A tryptophan on a helix, close to a leucine and several charged side chains, is the landmark of this site on GatD, a subunit of the glutamine-hydrolyzing lipid II isoglutaminyl synthase of Actinomycetota. A 75-residue minibinder lays two helices across it. All structures and binding outcomes here are computed predictions, and none comes from an assay.

Target sequence: MSLRVVWIYPDLLSTYGDHGNVLILERRARMRGIEVETVHVRSDERVPLQGDIYLMGGGEDRPQILAAQRLRNDGGLNKAVAAGATVLAVCAGYQIIGQEFGDDQDRPMPGLGLIEARSGRGQVRGVGEIVAEVDTQLGLPTLTGFENHQGVTRLGPSARPLARTVVGVGNGDGTEGAFYGKIVGTYLHGPALVRNPGLADLLIAWATGGPVRQLPPSWADRLREERLAATRPAPTG

Starting binder: NEEDEELAELLNIFLPFLPSQLKGSKGKDGKKVRKAIKSFIKSMLRVAEKYPSKKVPKSVKKEAKKELEEFLKKI

Here is the predicted structure of the unmutated complex.
Amino acid sequence: MSLRVVWIYPDLLSTYGDHGNVLILERRARMRGIEVETVHVRSDERVPLQGDIYLMGGGEDRPQILAAQRLRNDGGLNKAVAAGATVLAVCAGYQIIGQEFGDDQDRPMPGLGLIEARSGRGQVRGVGEIVAEVDTQLGLPTLTGFENHQGVTRLGPSARPLARTVVGVGNGDGTEGAFYGKIVGTYLHGPALVRNPGLADLLIAWATGGPVRQLPPSWADRLREERLAATRPAPTG
Amino acid sequence: NEEDEELAELLNIFLPFLPSQLKGSKGKDGKKVRKAIKSFIKSMLRVAEKYPSKKVPKSVKKEAKKELEEFLKKI
């Protein structure tokens, strides 16, 4: 069994260590005996249609606009999603996969329309730790991560929040991220999948068509538990 | 082995990642970023102390700790 991971536009969207999401997906898949091929797609190349997991990282405002324009003109990611591909899109990438996002002056720019979400510039900066509890049928453990953005994101009826914030800003409305089908968008950095191995495993499970076996606790799991202990607010009593 | 390889990979991921979070972070927001990064590095060190692996060479752990402590001094 093999997986093809497609890392979209590292030349435009990799400013925040998003290569770590690729590396942890490769490790956790290989620990399960799943062969992994990772394809780096530069912004001057076509997006392949035959990928299993597509990754898009964060970036600065102008590279984000260019990345969105190129992805709209290419069309390959939208076709891959229509064929059942899994997507993780982080921060600037999360905004790109929605219906629209704001440029550096908060003017609306068209997104890819892969998820019912609209992003813009908010009044509250999200800087620091995120702790977000997953109440959905995704069954994920509490998410941890780092955020550094001034975005807000509003979800339409077909999208669901990825999690509810306990600490941090996230979407700006008490929720963090979004999912629709096999598409996940998030403001989590850290990198997101290194901080949250359970999310990496969910993406692998979606891509392979079924549940994956549970792995023994690892260094990433121990670090996640330590971060939760350090960042969760004490209950009010 | 798998545990040694995971630790090395995590360090390769985190050590470049942490400085990247400081880029463009000035003033009040920069203080928040540095505080969060310091807290995170302290958590990494606590995990290393709490789960001392005999499979990871002592020199690798010592060098990783040195790099994290040097980074803490810079910020």
């Amino acid at each position: 069994m093999s997986l093809r991971v497609v890392w979209i536009y590292p030349d435009l969207l990799s400013t925040y260590g998003d290569h770590g999401n690729v590396l942890i997906l490769e490790r956790r898949a290989r620990m399960r005996g799943i062969e992994v091929e990772t394809v780096h797609v530069r912004s001057d190349e076509r997006v392949p249609l035959q990928g299993d997991i597509y990754l898009m990282g964060g970036g600065e405002d102008r590279p984000q606009i260019l990345a969105a324009q190129r992805l709209r003109n290419d069309g390959g990611l939208n076709k891959a999603v229509a064929a059942g591909a899994t997507v993780l899109a982080v921060c600037a990438g999360y905004q790109i996969i929605g219906q629209e996002f704001g440029d550096d002056q908060d003017r609306p720019m068209p997104g890819l329309g892969l998820i019912e979400a609209r992003s813009g510039r908010g009044q509250v900066r999200g800087v620091g730790e995120i702790v977000a509890e997953v109440d959905t049928q995704l069954g994920l453990p509490t998410l941890t991560g780092f955020e550094n953005h001034q975005g807000v994101t509003r979800l339409g009826p077909s999208a669901r929040p990825l999690a509810r914030t306990v600490v941090g800003v996230g979407n700006g409305d008490g929720t963090e991220g979004a999912f629709y089908g096999k598409i996940v968008g998030t403001y989590l950095h850290g990198p997101a999948l290194v901080r949250n191995p359970g999310l990496a495993d969910l993406l692998i499970a979606w891509a392979t068509g079924g549940p994956v076996r549970q792995l023994p606790p690892s260094w990433a799991d121990r670090l996640r538990e330590e971060r939760l202990a350090a960042t969760r607010p004490a209950p009010t009593g | 082995n798998e545990e040694d390889e995971e630790l090395a990979e995590l360090l390769n991921i985190f050590l470049p990642f942490l400085p990247s979070q400081l880029k463009g972070s000035k003033g009040k927001d920069g203080k928040k970023v540095r505080k969060a990064i310091k807290s995170f590095i302290k958590s990494m060190l606590r995990v290393a102390e709490k789960y001392p692996s005999k499979k990871v060479p002592k020199s690798v752990k010592k060098e990783a700790k040195k790099e994290l402590e040097e980074f803490l001094k810079k910020i």

Each candidate mutates the parent sequence, meaning the best binder so far.

## Candidate 1: E5W/F17Y/V47Q

Following E5W/F17Y/V47Q, predicted binding is greatly reduced. On the binder's first helix, Phe17 lies against target Tyr16, Gly190 and Pro191, whereas tyrosine reaches only Gly17. On the second, glutamine at 47 hydrogen-bonds to target Arg222 and Glu226 but loses valine's contact with Trp219. Position 5 only grazes target Arg27 either way. Lost nonpolar packing is a plausible cause, though no single mutation can be blamed.

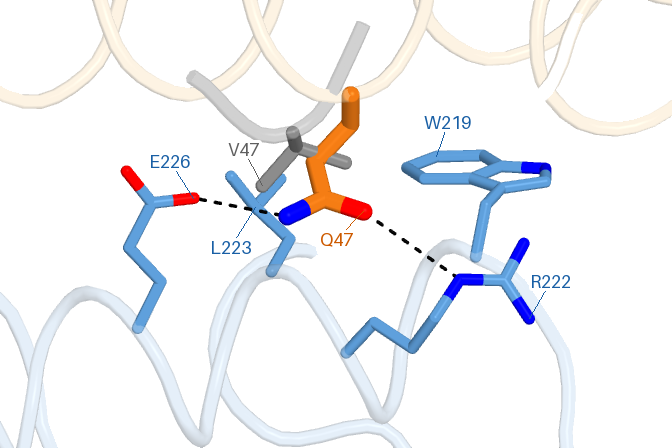
V47Q, with the old side chain gray, the new one orange, and target Trp219, Arg222, Leu223 and Glu226 blue. Here and below, any dashes link polar atoms that lie close in one sampled model; only those that persist from model to model count as bonds in the text.

## Candidate 2: E3M/F17H/S43E

The computed result for E3M/F17H/S43E is much weaker binding. Methionine at loop position 3 trades a salt bridge to target Arg222 for packing around Trp219. Binder His17 touches only target Gly17. Glutamate at 43 gives up serine's hydrogen bond to target Arg227 and sits beside Glu226, where like charges may repel.

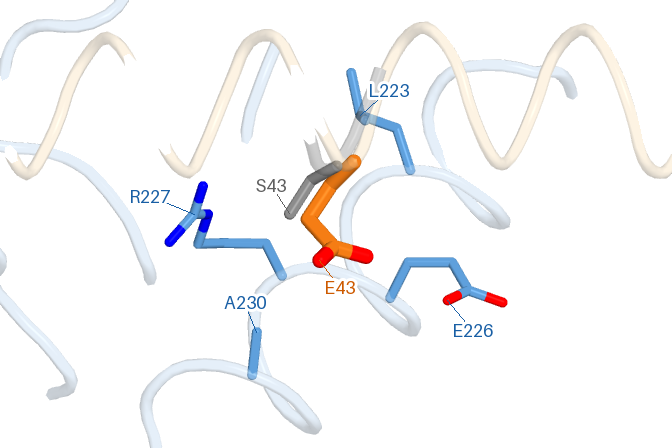
S43E beside target Leu223, Glu226, Arg227 and Ala230.

## Candidate 3: F40L/R46K/A48I

With F40L/R46K/A48I included, the binder is expected to outbind the parent sequence. All three lie on its second helix. Leu40 keeps phenylalanine's contact with target Arg227 but not Arg195 or Leu223, and the new Ile48 just brushes target Trp219. Lysine at 46 still rests on target Glu226, without arginine's salt bridge or its closeness to the positive Arg227. Relieved repulsion may help, but the contacts do not clearly explain the gain. All three mutations are carried forward.

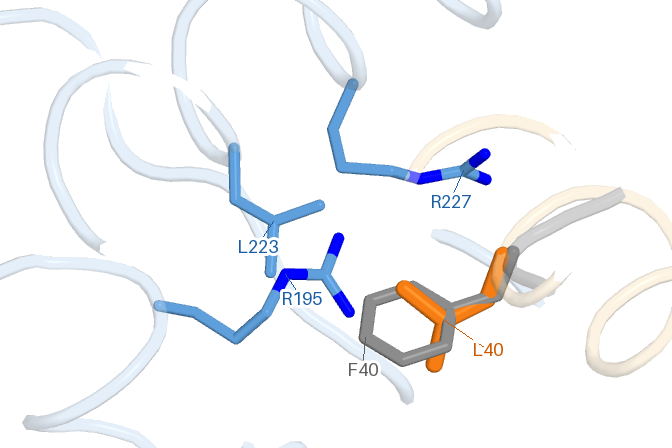
F40L with target Arg195, Leu223 and Arg227.

## Candidate 4: S25G/V47Y/K50H

Versus the parent sequence, the S25G/V47Y/K50H variant is predicted to be the weaker binder. Glycine at loop position 25 removes a hydrogen bond to target Asn148, and histidine at 50 loses a faint contact with target Glu226. Tyrosine at 47 retains target Trp219 and Arg222 but leaves Leu223 and Glu226. Its ring may fit poorly, although the three effects cannot be separated.

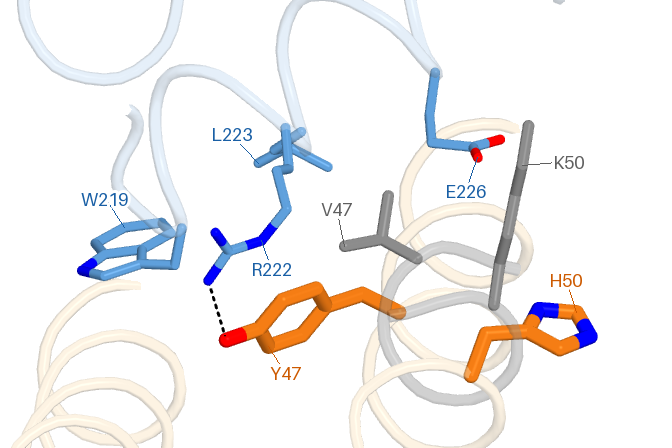
V47Y/K50H with target Trp219, Arg222, Leu223 and Glu226.

## Candidate 5: K32F

K32F modifies the binder's second helix, and modelled affinity holds steady. Both side chains lean on target Val127, suggesting that lysine's hydrocarbon stem already supplies what a ring would. The parent sequence keeps Lys32.

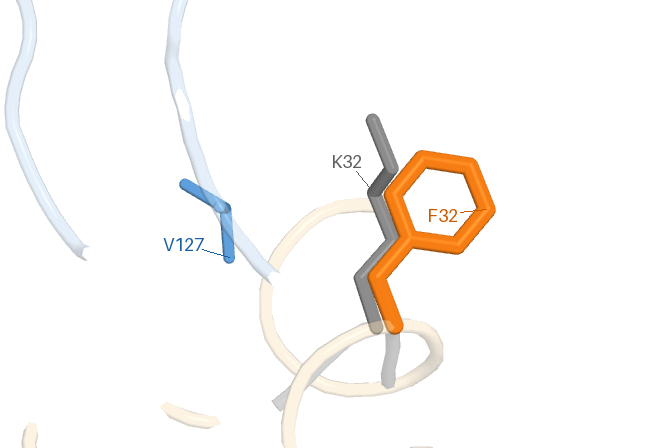
K32F beside target Val127.

## Candidate 6: L7M

L7M yields a binder predicted to grip the target about as firmly as the parent sequence. One nonpolar side chain replaces another on the first helix, each touching target Trp219. Leucine stays.

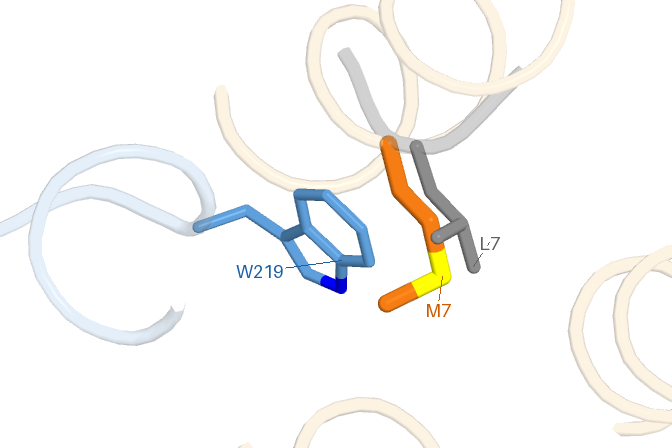
L7M beside target Trp219.

## Candidate 7: I13K

Following I13K, predicted binding is reduced. From the binder's first helix, Ile13 nestles among target Gly20, Leu23, Pro191 and Val194, while lysine keeps only Leu23. This nonpolar patch probably suits a branched hydrocarbon better than a flexible chain whose charged tip prefers water.

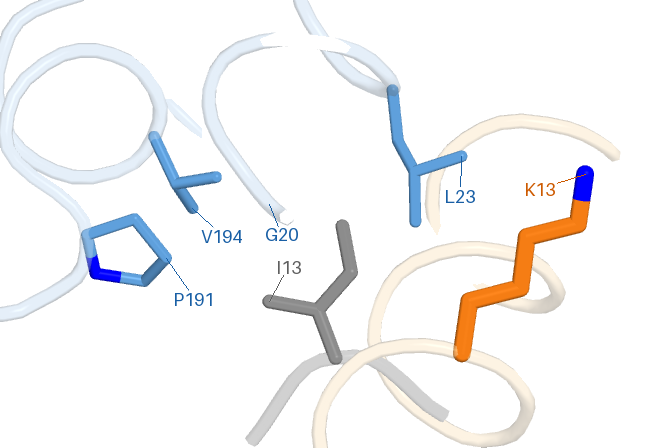
I13K with target Gly20, Leu23, Pro191 and Val194.

## Candidate 8: E9Q

The computed result for E9Q is essentially unaltered binding. This first-helix glutamate forms a salt bridge with target Arg27, whereas glutamine merely skims Arg27 and Leu23. The ion pair seems to add little, as is common where water competes. The mutation is not retained.

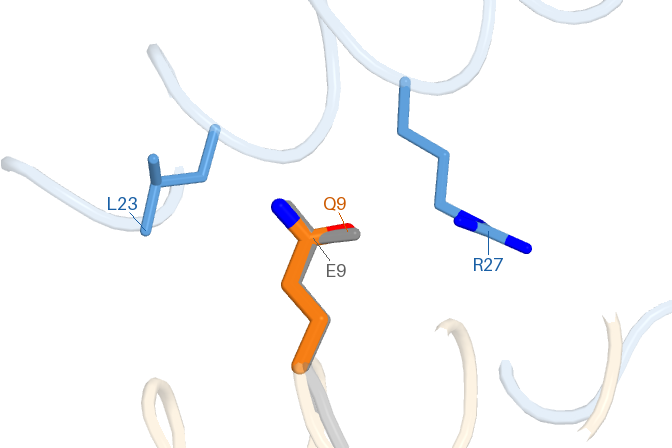
E9Q near target Leu23 and Arg27.

## Candidate 9: E6W

With E6W included, the binder is expected to outbind the parent sequence. Glutamate, early in the first helix, hydrogen-bonds to target Ser218 and the backbone of Trp219. Tryptophan gives up those bonds and lies against Trp219, which binder Glu9 and Ile13 now also reach, while binder Leu7 loses touch with it. Better enclosure of the target's indole ring plausibly outweighs the lost polar contacts. E6W joins the parent sequence.

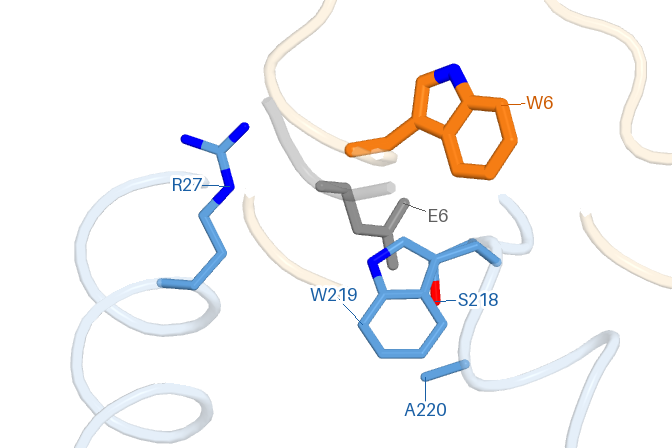
E6W with target Arg27, Ser218, Trp219 and Ala220.

## Candidate 10: F17H

Versus the parent sequence, the F17H variant is predicted to be the weaker binder. Phenylalanine spans target Tyr16, Gly17, Gly190 and Pro191, but histidine holds only Gly17. Tyrosine shows the same retreat in candidate 1, suggesting that this patch prefers a ring without polar groups.

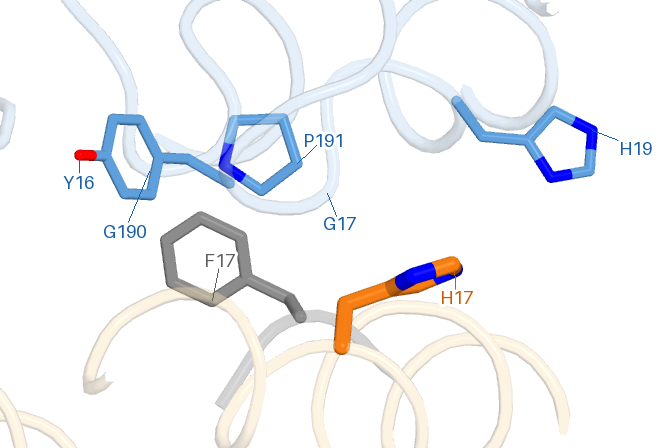
F17H with target Tyr16, Gly17, His19, Gly190 and Pro191.

## Candidate 11: V47A

V47A trims the binder by two methyl groups, and modelled affinity falls sharply. Alanine still touches target Arg222 and Leu223, although binder Ile13 loses target Trp219. These modest contact changes hardly explain so large a drop. Valine may fill the space especially well, which would also fit the poorer candidates carrying glutamine or tyrosine here.

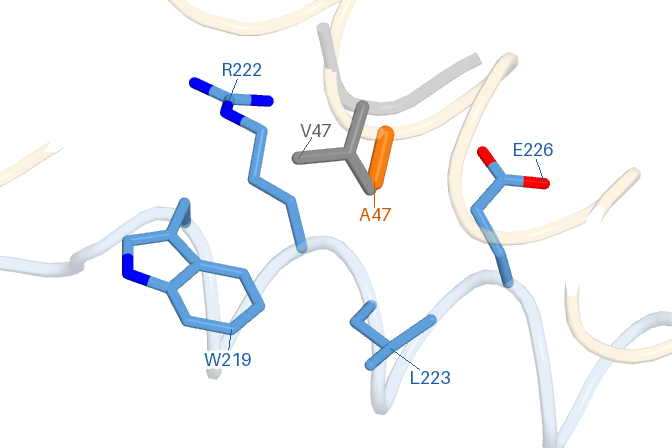
V47A with target Trp219, Arg222, Leu223 and Glu226.

## Candidate 12: W6D

W6D yields a binder predicted to grip the target less firmly than the parent sequence. Aspartate gains a salt bridge to target Arg27 and a hydrogen bond to the Trp219 backbone, but binder Glu9 no longer packs against that tryptophan. Both acids tried at position 6 trail tryptophan, so a broad aromatic surface appears more valuable here than polar bonds.

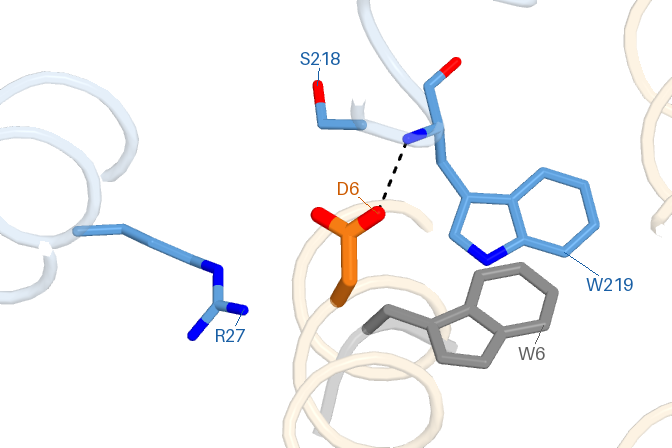
W6D with target Arg27, Ser218 and Trp219.

## Candidate 13: L7M

Following L7M, now made alongside binder Trp6, predicted binding is reduced. Neither leucine nor methionine makes lasting contact with the target, so the cause is unclear, though binder Phe14 does lose target Pro191. A mutation that is neutral in one parent sequence need not be neutral in the next.

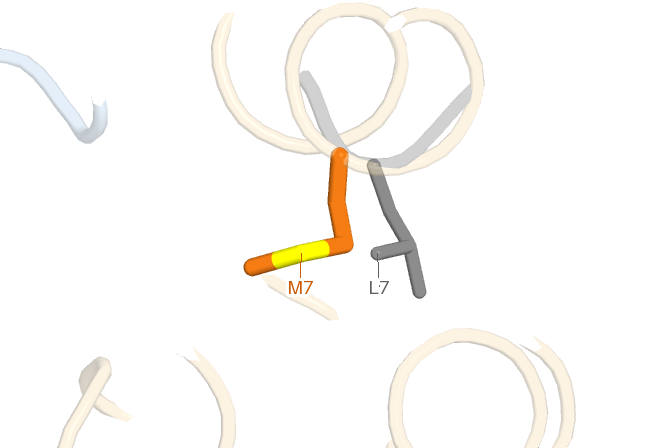
L7M, with no target residue near enough to be drawn.

## Candidate 14: V33I

The computed result for V33I is about the same binding. On the second helix, isoleucine keeps valine's contact with target Phe146 and adds Val127, while binder Gln21 slips off target Tyr16. The extra reach brings no net benefit, and valine stays.

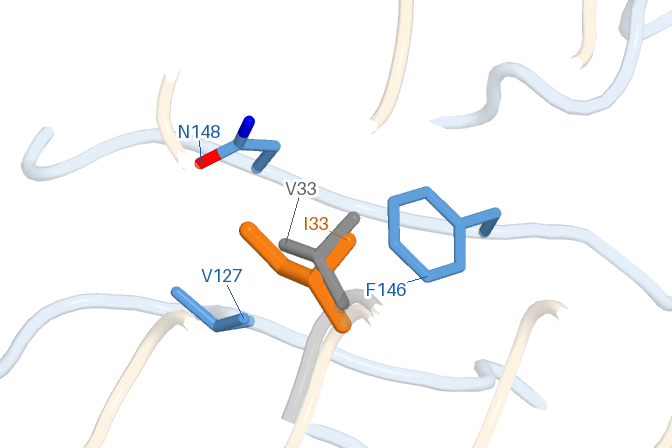
V33I with target Val127, Phe146 and Asn148.

## Candidate 15: I37F

With I37F included, the binder is expected to underperform the parent sequence. Isoleucine at this second-helix position has no persistent target contact, whereas phenylalanine reaches target Phe146. The added contact does not explain the loss; the larger ring may disturb the binder's own packing.

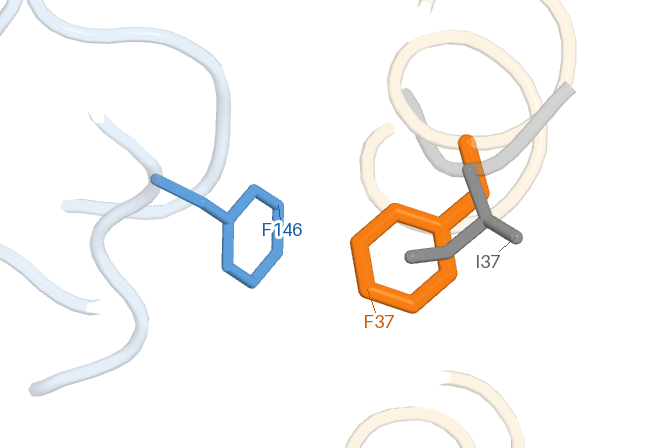
I37F beside target Phe146.

## What the site favors

The best design is candidate 9, which carries E6W/F40L/R46K/A48I and is predicted to bind far better than the starting binder, with a confidently modelled interface.

Final sequence: NEEDEWLAELLNIFLPFLPSQLKGSKGKDGKKVRKAIKSLIKSMLKVIEKYPSKKVPKSVKKEAKKELEEFLKKI

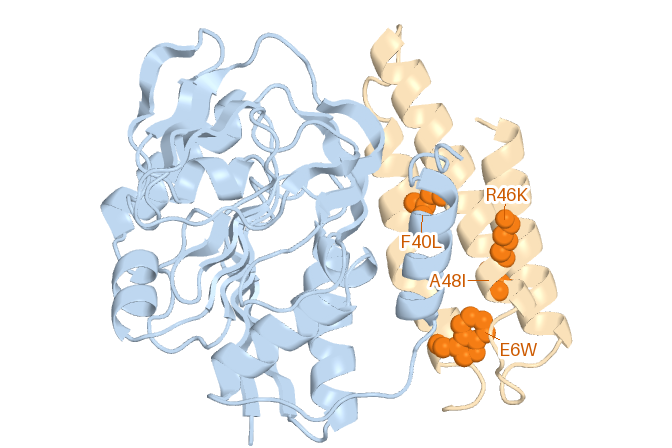
The final complex, with the target pale blue, the binder pale orange, and side chains that differ from the start as orange spheres.

The predictions favor a largely nonpolar face on the binder's first helix: tryptophan at 6 against target Trp219, branched isoleucine at 13 on the patch around target Val194, and phenylalanine at 17 against target Tyr16 and Pro191. Binder Leu10 and Phe14 also contact Trp219 but are untested. On the second helix, they favor valine at 47 against target Arg222 and Leu223, with binder Leu40, Lys46 and Ile48 supported only as a set. Binder positions 9, 32 and 33 tolerate the substitutions tried.

They disfavor an acid at 6, lysine at 13, a polar ring at 17, phenylalanine at 37, methionine at 7 alongside Trp6, and especially a smaller side chain at 47. On this surface, well-fitted nonpolar packing appears to count for more than added salt bridges.